# Designing a minibinder against CheW

The target is a putative chemotaxis protein CheW from Hoeflea, or possibly one domain of it. Its binding site is made mostly of beta strands, and the binder is a helical miniprotein of 92 residues.

Target sequence: MRISDNDMLELIAFTLGDQEFCVEVISVREIRSWTPATILPHSPDHVRGVINLRGVVMPIMDLSLRLGMAASEPTQEHVIIVTRIGEQTIGLLVDSVSDIFTVATASIQPAPDVSRSVDRELIRGMIPMDDRMICFVELHALFETLESEAA

Starting design: MSKLKKKLEEIEKELEEIVEELEESNNPDDVYMSKYIYVLLANFRRFRDTGDPEVLIRLGRRALRLMERFGFSEEMAELMEEAIDELIEENQ

Modelled complex:
Amino acid sequence: MRISDNDMLELIAFTLGDQEFCVEVISVREIRSWTPATILPHSPDHVRGVINLRGVVMPIMDLSLRLGMAASEPTQEHVIIVTRIGEQTIGLLVDSVSDIFTVATASIQPAPDVSRSVDRELIRGMIPMDDRMICFVELHALFETLESEAA
Amino acid sequence: MSKLKKKLEEIEKELEEIVEELEESNNPDDVYMSKYIYVLLANFRRFRDTGDPEVLIRLGRRALRLMERFGFSEEMAELMEEAIDELIEENQ
């Protein structure tokens, strides 16, 4: 374990529409400008296709659509956050990347139970900042649901 | 103006080369630093051509702090300082 305890987390903030989200820095391999993906037949709607990342085939997930928001209309200003869990790699299509920040794990609050059950599994918690509310995405759930979905 | 845009493009290009080198380093501190540079690059690309000068000044000052923290070359820091000064003068 690279992190010495559970007291602090370092997170990368990004945007989908007008809302702010984050994932753990440790799970991010790189951040690239959006590039068109090769479409896979019969894939889930939120999988825009695959790209070749230095010889590795990587699926590109439209994260906005996966979280029940409007589908992305990507441009060269859109960003792919390359994430990795174990040996799996998924590119997350997002609108923009904001900053890297650190929070105490104790400041992470549970997400309200008012959302649909799938969306709740994808959210690890909510992080209130002074004038911001940041939604902490559960990457493990994203990876698991992608693998379990028959296309 | 066009001179400022050239400076920002030069900084972006050098950061792109550095991040590729750091990401493949055997030193964990270099790999960790590469993630901050990726975020900085994403923001420079977003705001370089169409961004608010006040946003670009804030990004430039953030870049200088990262350069100092991680020990980037003095030449790159000077180029960034010149770009910030030019942004301030043009925004007045």
């Amino acid at each position: 374990m690279r992190i010495s305890d559970n007291d602090m987390l370092e997170l990368i903030a990004f945007t989908l529409g007008d809302q702010e989200f984050c994932v753990e820095v440790i799970s991010v391999r790189e951040i690239r400008s959006w590039t068109p993906a090769t479409i896979l037949p019969h894939s889930p709607d939120h999988v825009r296709g695959v790209i070749n990342l230095r010889g590795v085939v990587m699926p590109i997930m439209d994260l906005s659509l996966r979280l029940g928001m409007a589908a992305s209309e990507p441009t060269q200003e859109h960003v792919i956050i390359v994430t990795r869990i174990g040996e799996q790699t998924i590119g997350l299509l997002v609108d923009s990347v904001s900053d890297i920040f650190t929070v105490a794990t104790a400041s992470i609050q549970p997400a309200p139970d008012v959302s649909r059950s799938v969306d709740r599994e994808l959210i690890r918690g909510m992080i209130p900042m002074d004038d911001r509310m940041i939604c902490f995405v559960e990457l493990h759930a994203l990876f698991e649901t992608l693998e379990s979905e028959a296309a | 103006m066009s001179k400022l845009k050239k400076k920002l493009e030069e900084i972006e290009k050098e950061l792109e080369e550095i991040v590729e080198e750091l990401e493949e380093s055997n030193n964990p501190d270099d790999v960790y630093m590469s993630k901050y540079i990726y975020v900085l690059l994403a923001n420079f690309r977003r705001f370089r051509d169409t961004g608010d000068p006040e946003v670009l000044i804030r990004l430039g000052r953030r870049a200088l702090r990262l350069m100092e923290r991680f020990g980037f070359s003095e030449e790159m820091a000077e180029l960034m300082e010149e770009a910030i000064d030019e942004l301030i003068e043009e925004n007045q």

The site includes the target's strand residues Glu10, Ile12, Thr15, Arg29 to Ser33 and Ser96 to Phe101, along with Val25 in a helix and Val28, Arg54, Gln76 and Glu77 in loops. Structures and effects on binding come from a prediction model, so they are plausible estimates rather than measurements. Each trial changes the binder and is compared with the running best, which at first is the starting design.

## Helix 2 against the strands

Trial 1. The binder's Asn43 hydrogen-bonds to the backbone of the target's Val97 and Ser98. What does Asn43Val do?

Prediction: Predicted binding is greatly reduced, and the variant cannot be placed reliably on the target. Valine's side chain forms no hydrogen bonds, so it probably leaves these backbone groups without a partner.

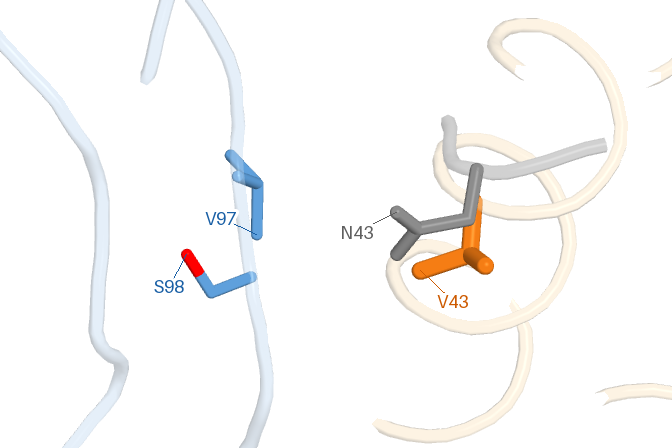
Asn43Val, overlaid on the earlier pose near Val97 and Ser98, with the old side chain gray, the new one orange and target residues blue. Throughout, dashed lines are the polar contacts of just the one model drawn; a bond that most other predictions lack is treated as absent in the text.

Trial 2. Lys35 rests on the target's Val25 and hydrogen-bonds to its Val28 backbone, while Val39 packs against the target's Ile12, Val97, Asp99 and Ile100. How does Lys35Ala with Val39Leu fare?

Prediction: The variant is a poorer predicted binder. The binder shifts, bringing Ala35 against the target's Ile12 and Ile100, while Leu39 exchanges Ile12 for Ser98. Hydrogen bonds from binder positions 35, 36 and 43 are lost. Either the missing lysine or the bulkier leucine could be responsible.

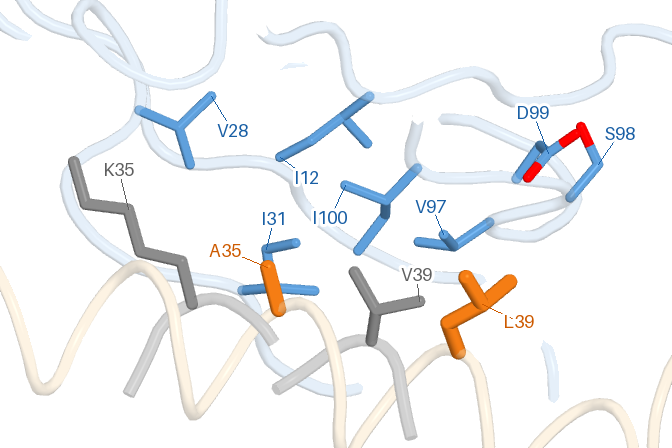
Val39Leu and Lys35Ala with the target's Ile12, Val28, Ile31 and Val97 to Ile100.

Trial 3. Tyr38 lies against the target's Glu30 and Ile31, and Arg46 touches and hydrogen-bonds to the target's Ser96. What follows from Tyr38Val and Arg46Trp?

Prediction: The pair is computed to be strongly unfavorable, with no dependable binding arrangement. Valine offers less surface than tyrosine, and tryptophan is stiffer than arginine; either may matter.

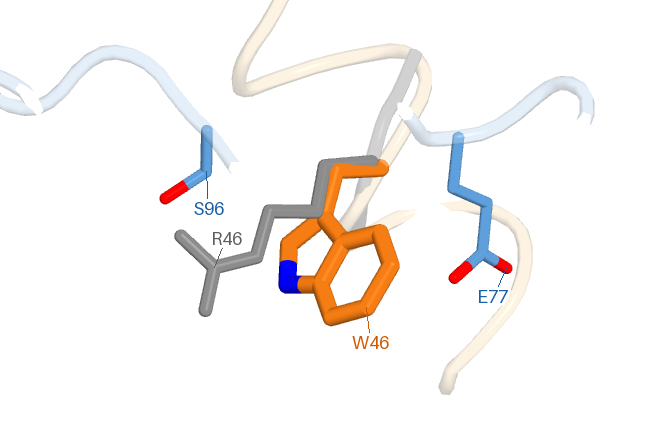
Arg46Trp, overlaid on the earlier pose near the target's Glu77 and Ser96.

Trial 4. Val39 sits among the target's Ile12, Val97, Asp99 and Ile100. What is the effect of Val39Ala alone?

Prediction: Predicted affinity decreases sharply, and the binder's position becomes uncertain. Alanine is probably too small to fill this largely hydrophobic patch.

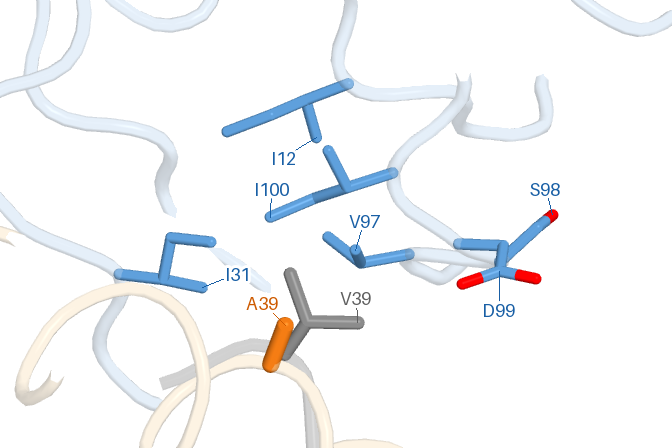
Val39Ala, overlaid on the earlier pose among the target's Ile12, Ile31 and Val97 to Ile100.

Trial 5. Lys35 contacts the target's Val25 and Val28, and Ala42 just grazes the target's Ile31. What about Lys35Arg with Ala42Gly?

Prediction: This is a much poorer predicted binder, lacking a trustworthy pose. Arginine's broader tip may fit badly, or glycine may destabilize helix 2.

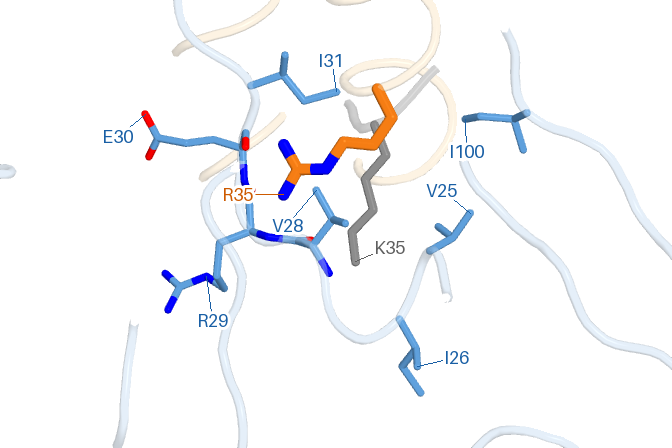
Lys35Arg, overlaid on the earlier pose near the target's Val25, Val28 to Ile31 and Ile100.

Trial 6. Tyr38 covers the target's Glu30 and Ile31. How does Tyr38Arg compare?

Prediction: Predicted binding is severely reduced, and no convincing complex emerges. Although arginine could in principle pair with the target's Glu30, a flexible, charged chain seems a poor substitute for the ring.

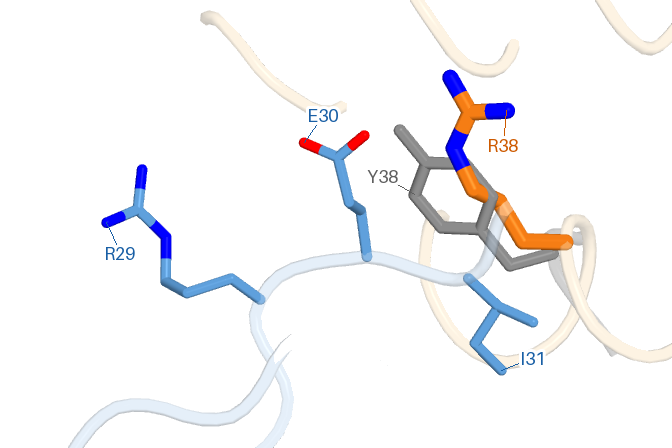
Tyr38Arg, overlaid on the earlier pose beside the target's Arg29, Glu30 and Ile31.

Trial 7. Tyr38 meets the target's Glu30 and Ile31, and Asn43 bonds to the target's backbone at Val97 and Ser98. What happens with Tyr38Leu and Asn43Phe?

Prediction: Predicted affinity decreases steeply, leaving the pose unresolved. Like valine, phenylalanine cannot replace the asparagine's hydrogen bonds, though losing the tyrosine may also contribute.

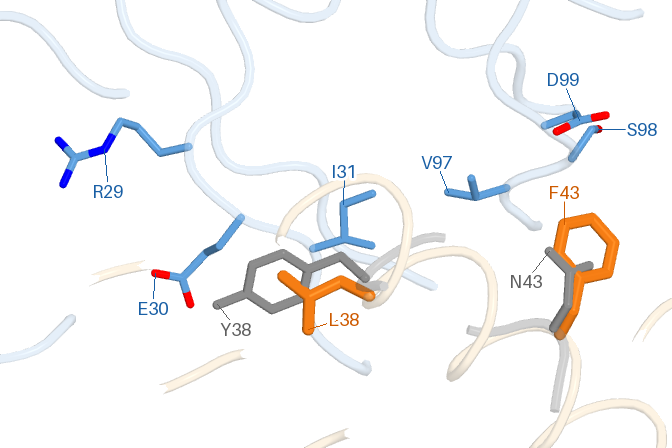
Asn43Phe and Tyr38Leu, overlaid on the earlier pose near the target's Arg29 to Ile31 and Val97 to Asp99.

Trial 8. Val39 occupies the patch around the target's Ile12, Val97 and Ile100, whereas Thr50 has no consistent target contact. What do Val39Lys and Thr50Tyr do?

Prediction: Together they are computed to be highly unfavorable, and the binder finds no reliable placement. Burying a charge among hydrophobic side chains is a likely cause, but Thr50Tyr is not tested separately.

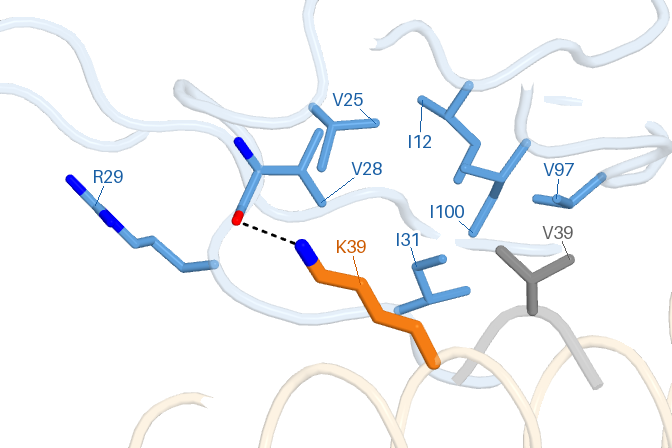
Val39Lys with the target's Ile12, Val25, Val28, Ile31, Val97 and Ile100.

## The far end of helix 2, and helix 3

Trial 9. Asp49 makes no lasting contact with the target, and Arg62 forms a salt bridge with the target's Asp99. What results from Asp49Tyr and Arg62Lys?

Prediction: The variant is a better predicted binder and becomes the running best. Tyr49 lies against the target's Gln76 and Glu77, hydrogen-bonding to Gln76. Lys62 keeps the salt bridge and adds a hydrogen bond to the target's Ile100 backbone. The binder's Arg58 also engages the target's Ser98 and Asp99, while Tyr36 and Asn43 each lose a hydrogen bond. The added loop contact and the backbone bond could both help.

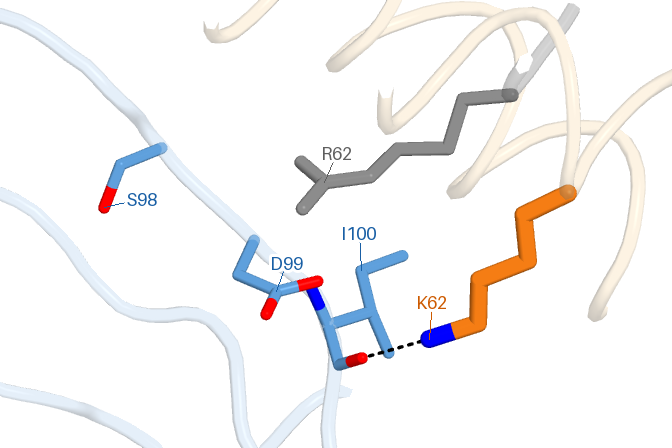
Arg62Lys beside the target's Ser98, Asp99 and Ile100.

Trial 10. Ala42 lightly touches the target's Ile31, Val79 and Val97, and Tyr49 holds the target's Gln76 and Glu77. How do Ala42Val and Tyr49Asn fare?

Prediction: Predicted binding is greatly reduced. Val42 presses on the target's Val97, Asn49 only brushes its Glu77, and the binder shifts. Crowding at position 42, loss of the ring at 49, or both may explain this.

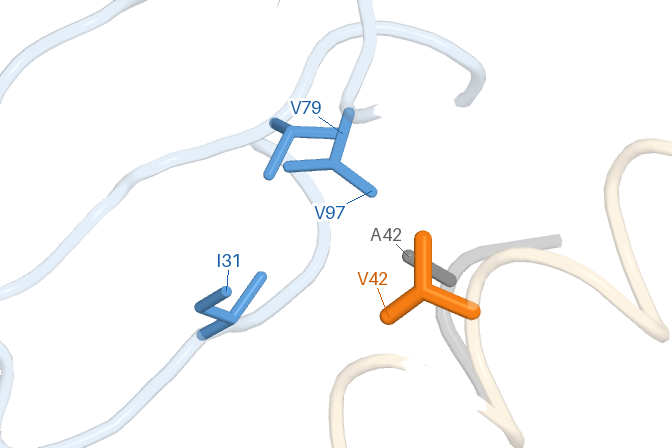
Ala42Val among the target's Ile31, Val79 and Val97.

Trial 11. Leu59 makes only glancing contact with the target's Ser98 and Asp99. What does Leu59Ser do?

Prediction: Predicted affinity increases, and Ser59 is carried forward. The serine itself just skims the target's Ser98. Farther away, the binder's Glu20 and Glu24 form salt bridges with the target's Arg54, and its Glu23 moves away from the like-charged Glu30 of the target to rest on Arg29. Local contacts do not explain the gain; a smaller side chain may let the helices settle differently.

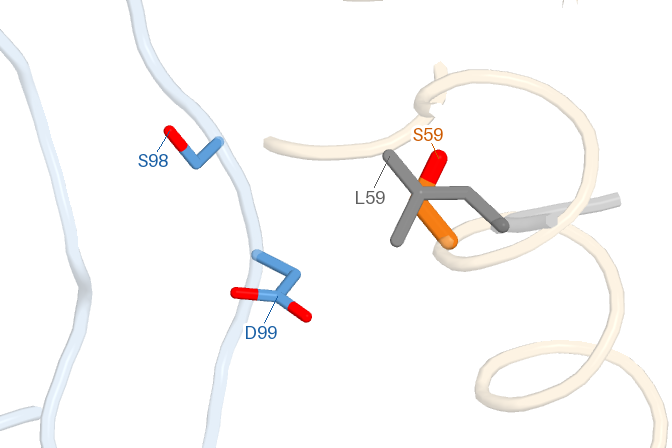
Leu59Ser next to the target's Ser98 and Asp99.

## Helix 1 and the neighboring surface

Trial 12. Tyr38 still lies on the target's Glu30 and Ile31. What is the effect of Tyr38Met?

Prediction: The change is computed to be unfavorable. Methionine touches the same residues, and the binder's Arg45 gains a hydrogen bond to the target's Ser33, but helix 1 loses salt bridges to the target's Arg29 and Arg54. The rigid ring may position the binder better than a flexible chain does.

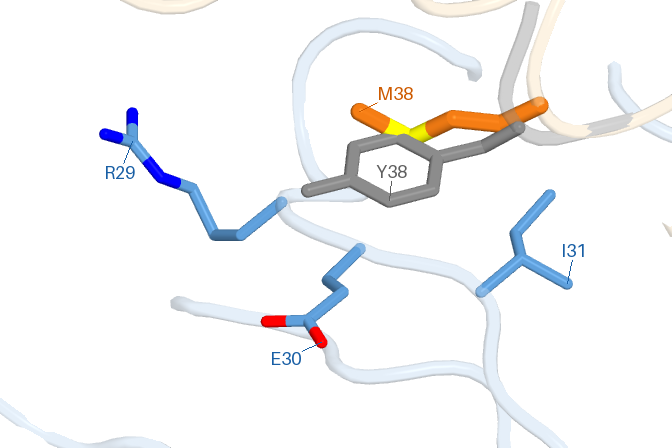
Tyr38Met beside the target's Arg29, Glu30 and Ile31.

Trial 13. The binder's loop residues Asn27 and Asp52 have no regular contact with the target. What about Asn27Ser with Asp52Lys?

Prediction: The result is a poorer predicted binder. Neither new residue engages the target, yet Glu24 loses its salt bridge to the target's Arg54, and Tyr49 its packing against the target's Gln76. The effect is presumably indirect, perhaps through loop shape or charge.

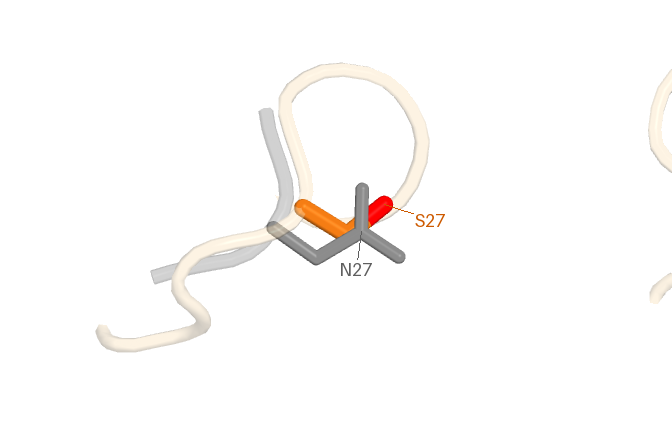
Asn27Ser, with no target residue near enough to be drawn.

Trial 14. Glu20 forms a salt bridge with the target's Arg54 and sits near the target's similarly charged Glu30. How does Glu20Asp compare?

Prediction: Predicted binding is essentially unchanged, and the running best keeps Glu20. The shorter aspartate loses the salt bridge and stays near the target's Glu30, suggesting that this bridge contributes little.

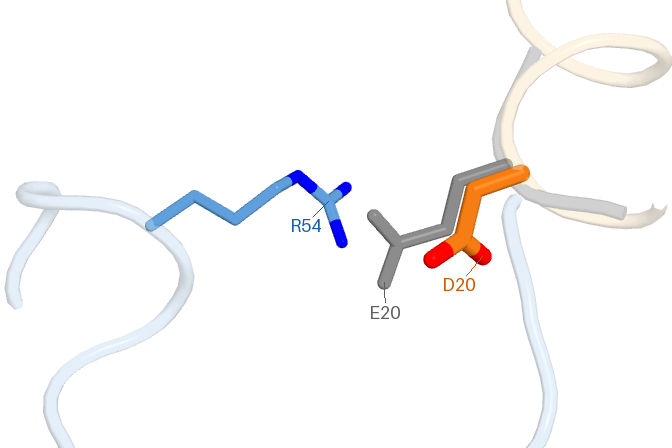
Glu20Asp with the target's Arg54.

## Polar contacts along helices 2 and 3

Trial 15. Lys35 contacts the target's Val25 and Val28, Tyr36 its Glu10 and Ile100, Arg46 its Ser96 and Val97, and Arg58 its Asp99. What follows from Lys35Ile, Tyr36Arg, Arg46Gln and Arg58Tyr together?

Prediction: Predicted affinity decreases greatly. Arg36 forms a salt bridge with the target's Glu10, and Tyr58 hydrogen-bonds to its Asp99. However, Ile35 and Gln46 lack their predecessors' backbone hydrogen bonds, and helix 1 loses salt bridges. These losses may outweigh the new contacts, but no single change can be blamed.

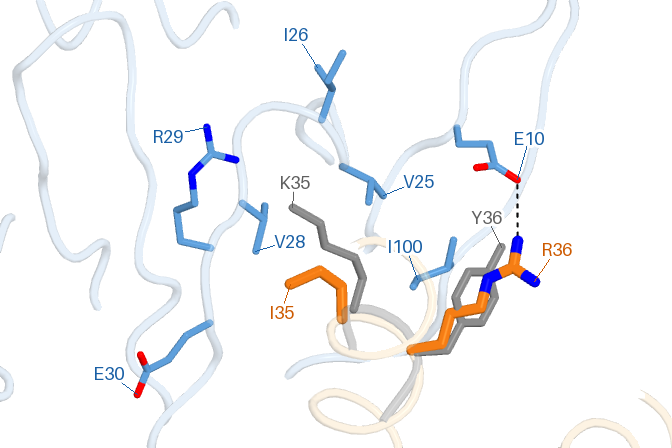
Lys35Ile and Tyr36Arg near the target's Glu10, Val25, Val28, Arg29 and Ile100.

Trial 16. Asn26 has no stable target contact, Tyr32 touches and hydrogen-bonds to the target's Glu10, Val55 rests on its Ser98, and Arg58 pairs with its Asp99. What do Asn26Gly, Tyr32Arg, Val55Lys and Arg58Gly do?

Prediction: Predicted binding is improved, and all four changes enter the running best. Arg32 forms a salt bridge with the target's Glu10, and Lys55 hydrogen-bonds to the target's Ser96 and Ser98 while retaining the packing. Neither glycine makes a steady contact. The new polar pairings plausibly help, and the binder's Lys62 may be partner enough for the target's Asp99, but the contributions cannot be separated.

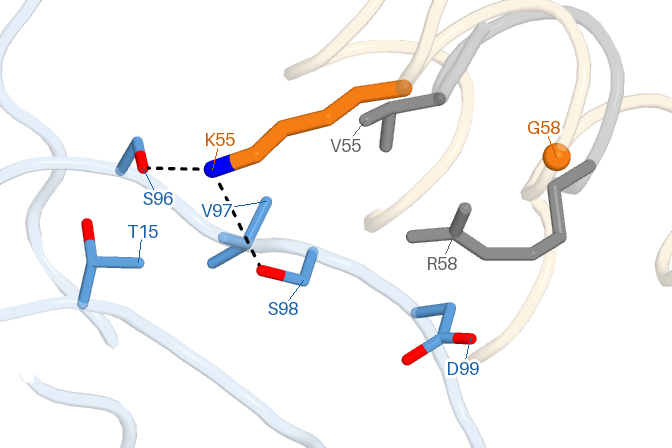
Val55Lys and Arg58Gly near the target's Thr15 and Ser96 to Asp99.

Trial 17. Arg32 pairs with the target's Glu10, Arg45 grazes the target's Arg32 and Ser33, Lys55 bonds to the target's Ser96 and Ser98, and Lys62 holds its Asp99 and Ile100. How do Arg32Glu, Arg45His, Lys55Arg and Lys62Tyr fare?

Prediction: The set is computed to be strongly unfavorable. Glu32 puts a negative charge beside the target's Glu10, Tyr62 loses hold of the target, and helix 1 loses salt bridges. His45 bonds to the target's Gln76 backbone and Arg55 to its Ser96 and Val97, but these probably cannot offset the repulsion and the lost charge pairs.

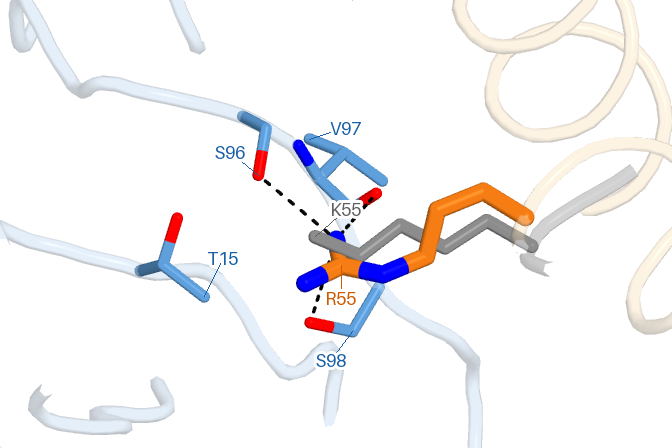
Lys55Arg near the target's Thr15, Ser96, Val97 and Ser98.

## What this target wants from a binder

The best design overall comes from trial 16 and carries Asn26Gly, Tyr32Arg, Asp49Tyr, Val55Lys, Arg58Gly, Leu59Ser and Arg62Lys. It is a far better predicted binder than the starting design, and its interface is modelled with confidence.

Final design: MSKLKKKLEEIEKELEEIVEELEESGNPDDVRMSKYIYVLLANFRRFRYTGDPEKLIGSGRKALRLMERFGFSEEMAELMEEAIDELIEENQ

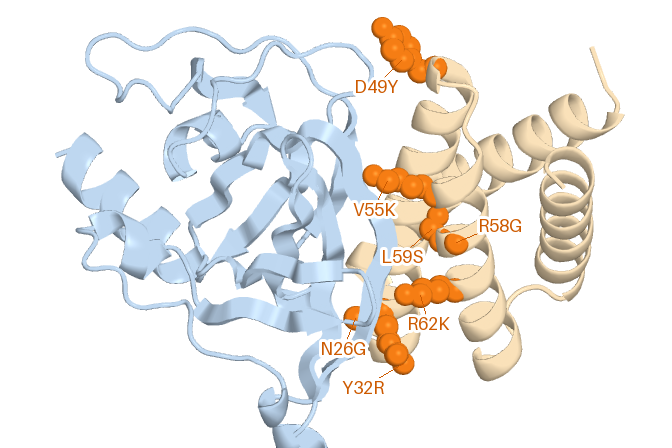
The final complex, with the target pale blue, the binder pale orange and side chains that differ from the start shown as orange spheres.

The predictions favor a close-fitting helix 2 at the center of the interface. Binder position 39 suits valine against the target's Ile12, Val97 and Ile100; position 38, a tyrosine ring over the target's Glu30 and Ile31; and position 43, an asparagine that can bond to the strand backbone. Lys35, Tyr36, Ala42 and Arg46 also appear worth keeping, although they are only ever changed alongside other residues.

Around this center, the predictions favor positive side chains at binder positions 32 and 62, facing the target's Glu10 and Asp99. They also favor lysine at 55 by the target's Ser96 and Ser98, and tyrosine at 49 on the target's Gln76 and Glu77. All four arrive in combined changes, so their individual value is inferred. Serine is preferred to leucine at 59. The binder's Glu20 and Glu23 complement the target's Arg54 and Arg29, though the bridge from Glu20 seems dispensable.

The predictions argue against shrinking or charging position 39, replacing the ring at 38, making 43 hydrophobic, or placing an acid beside the target's Glu10. Even the binder's loops call for care, since changing them can reduce predicted binding without any direct contact.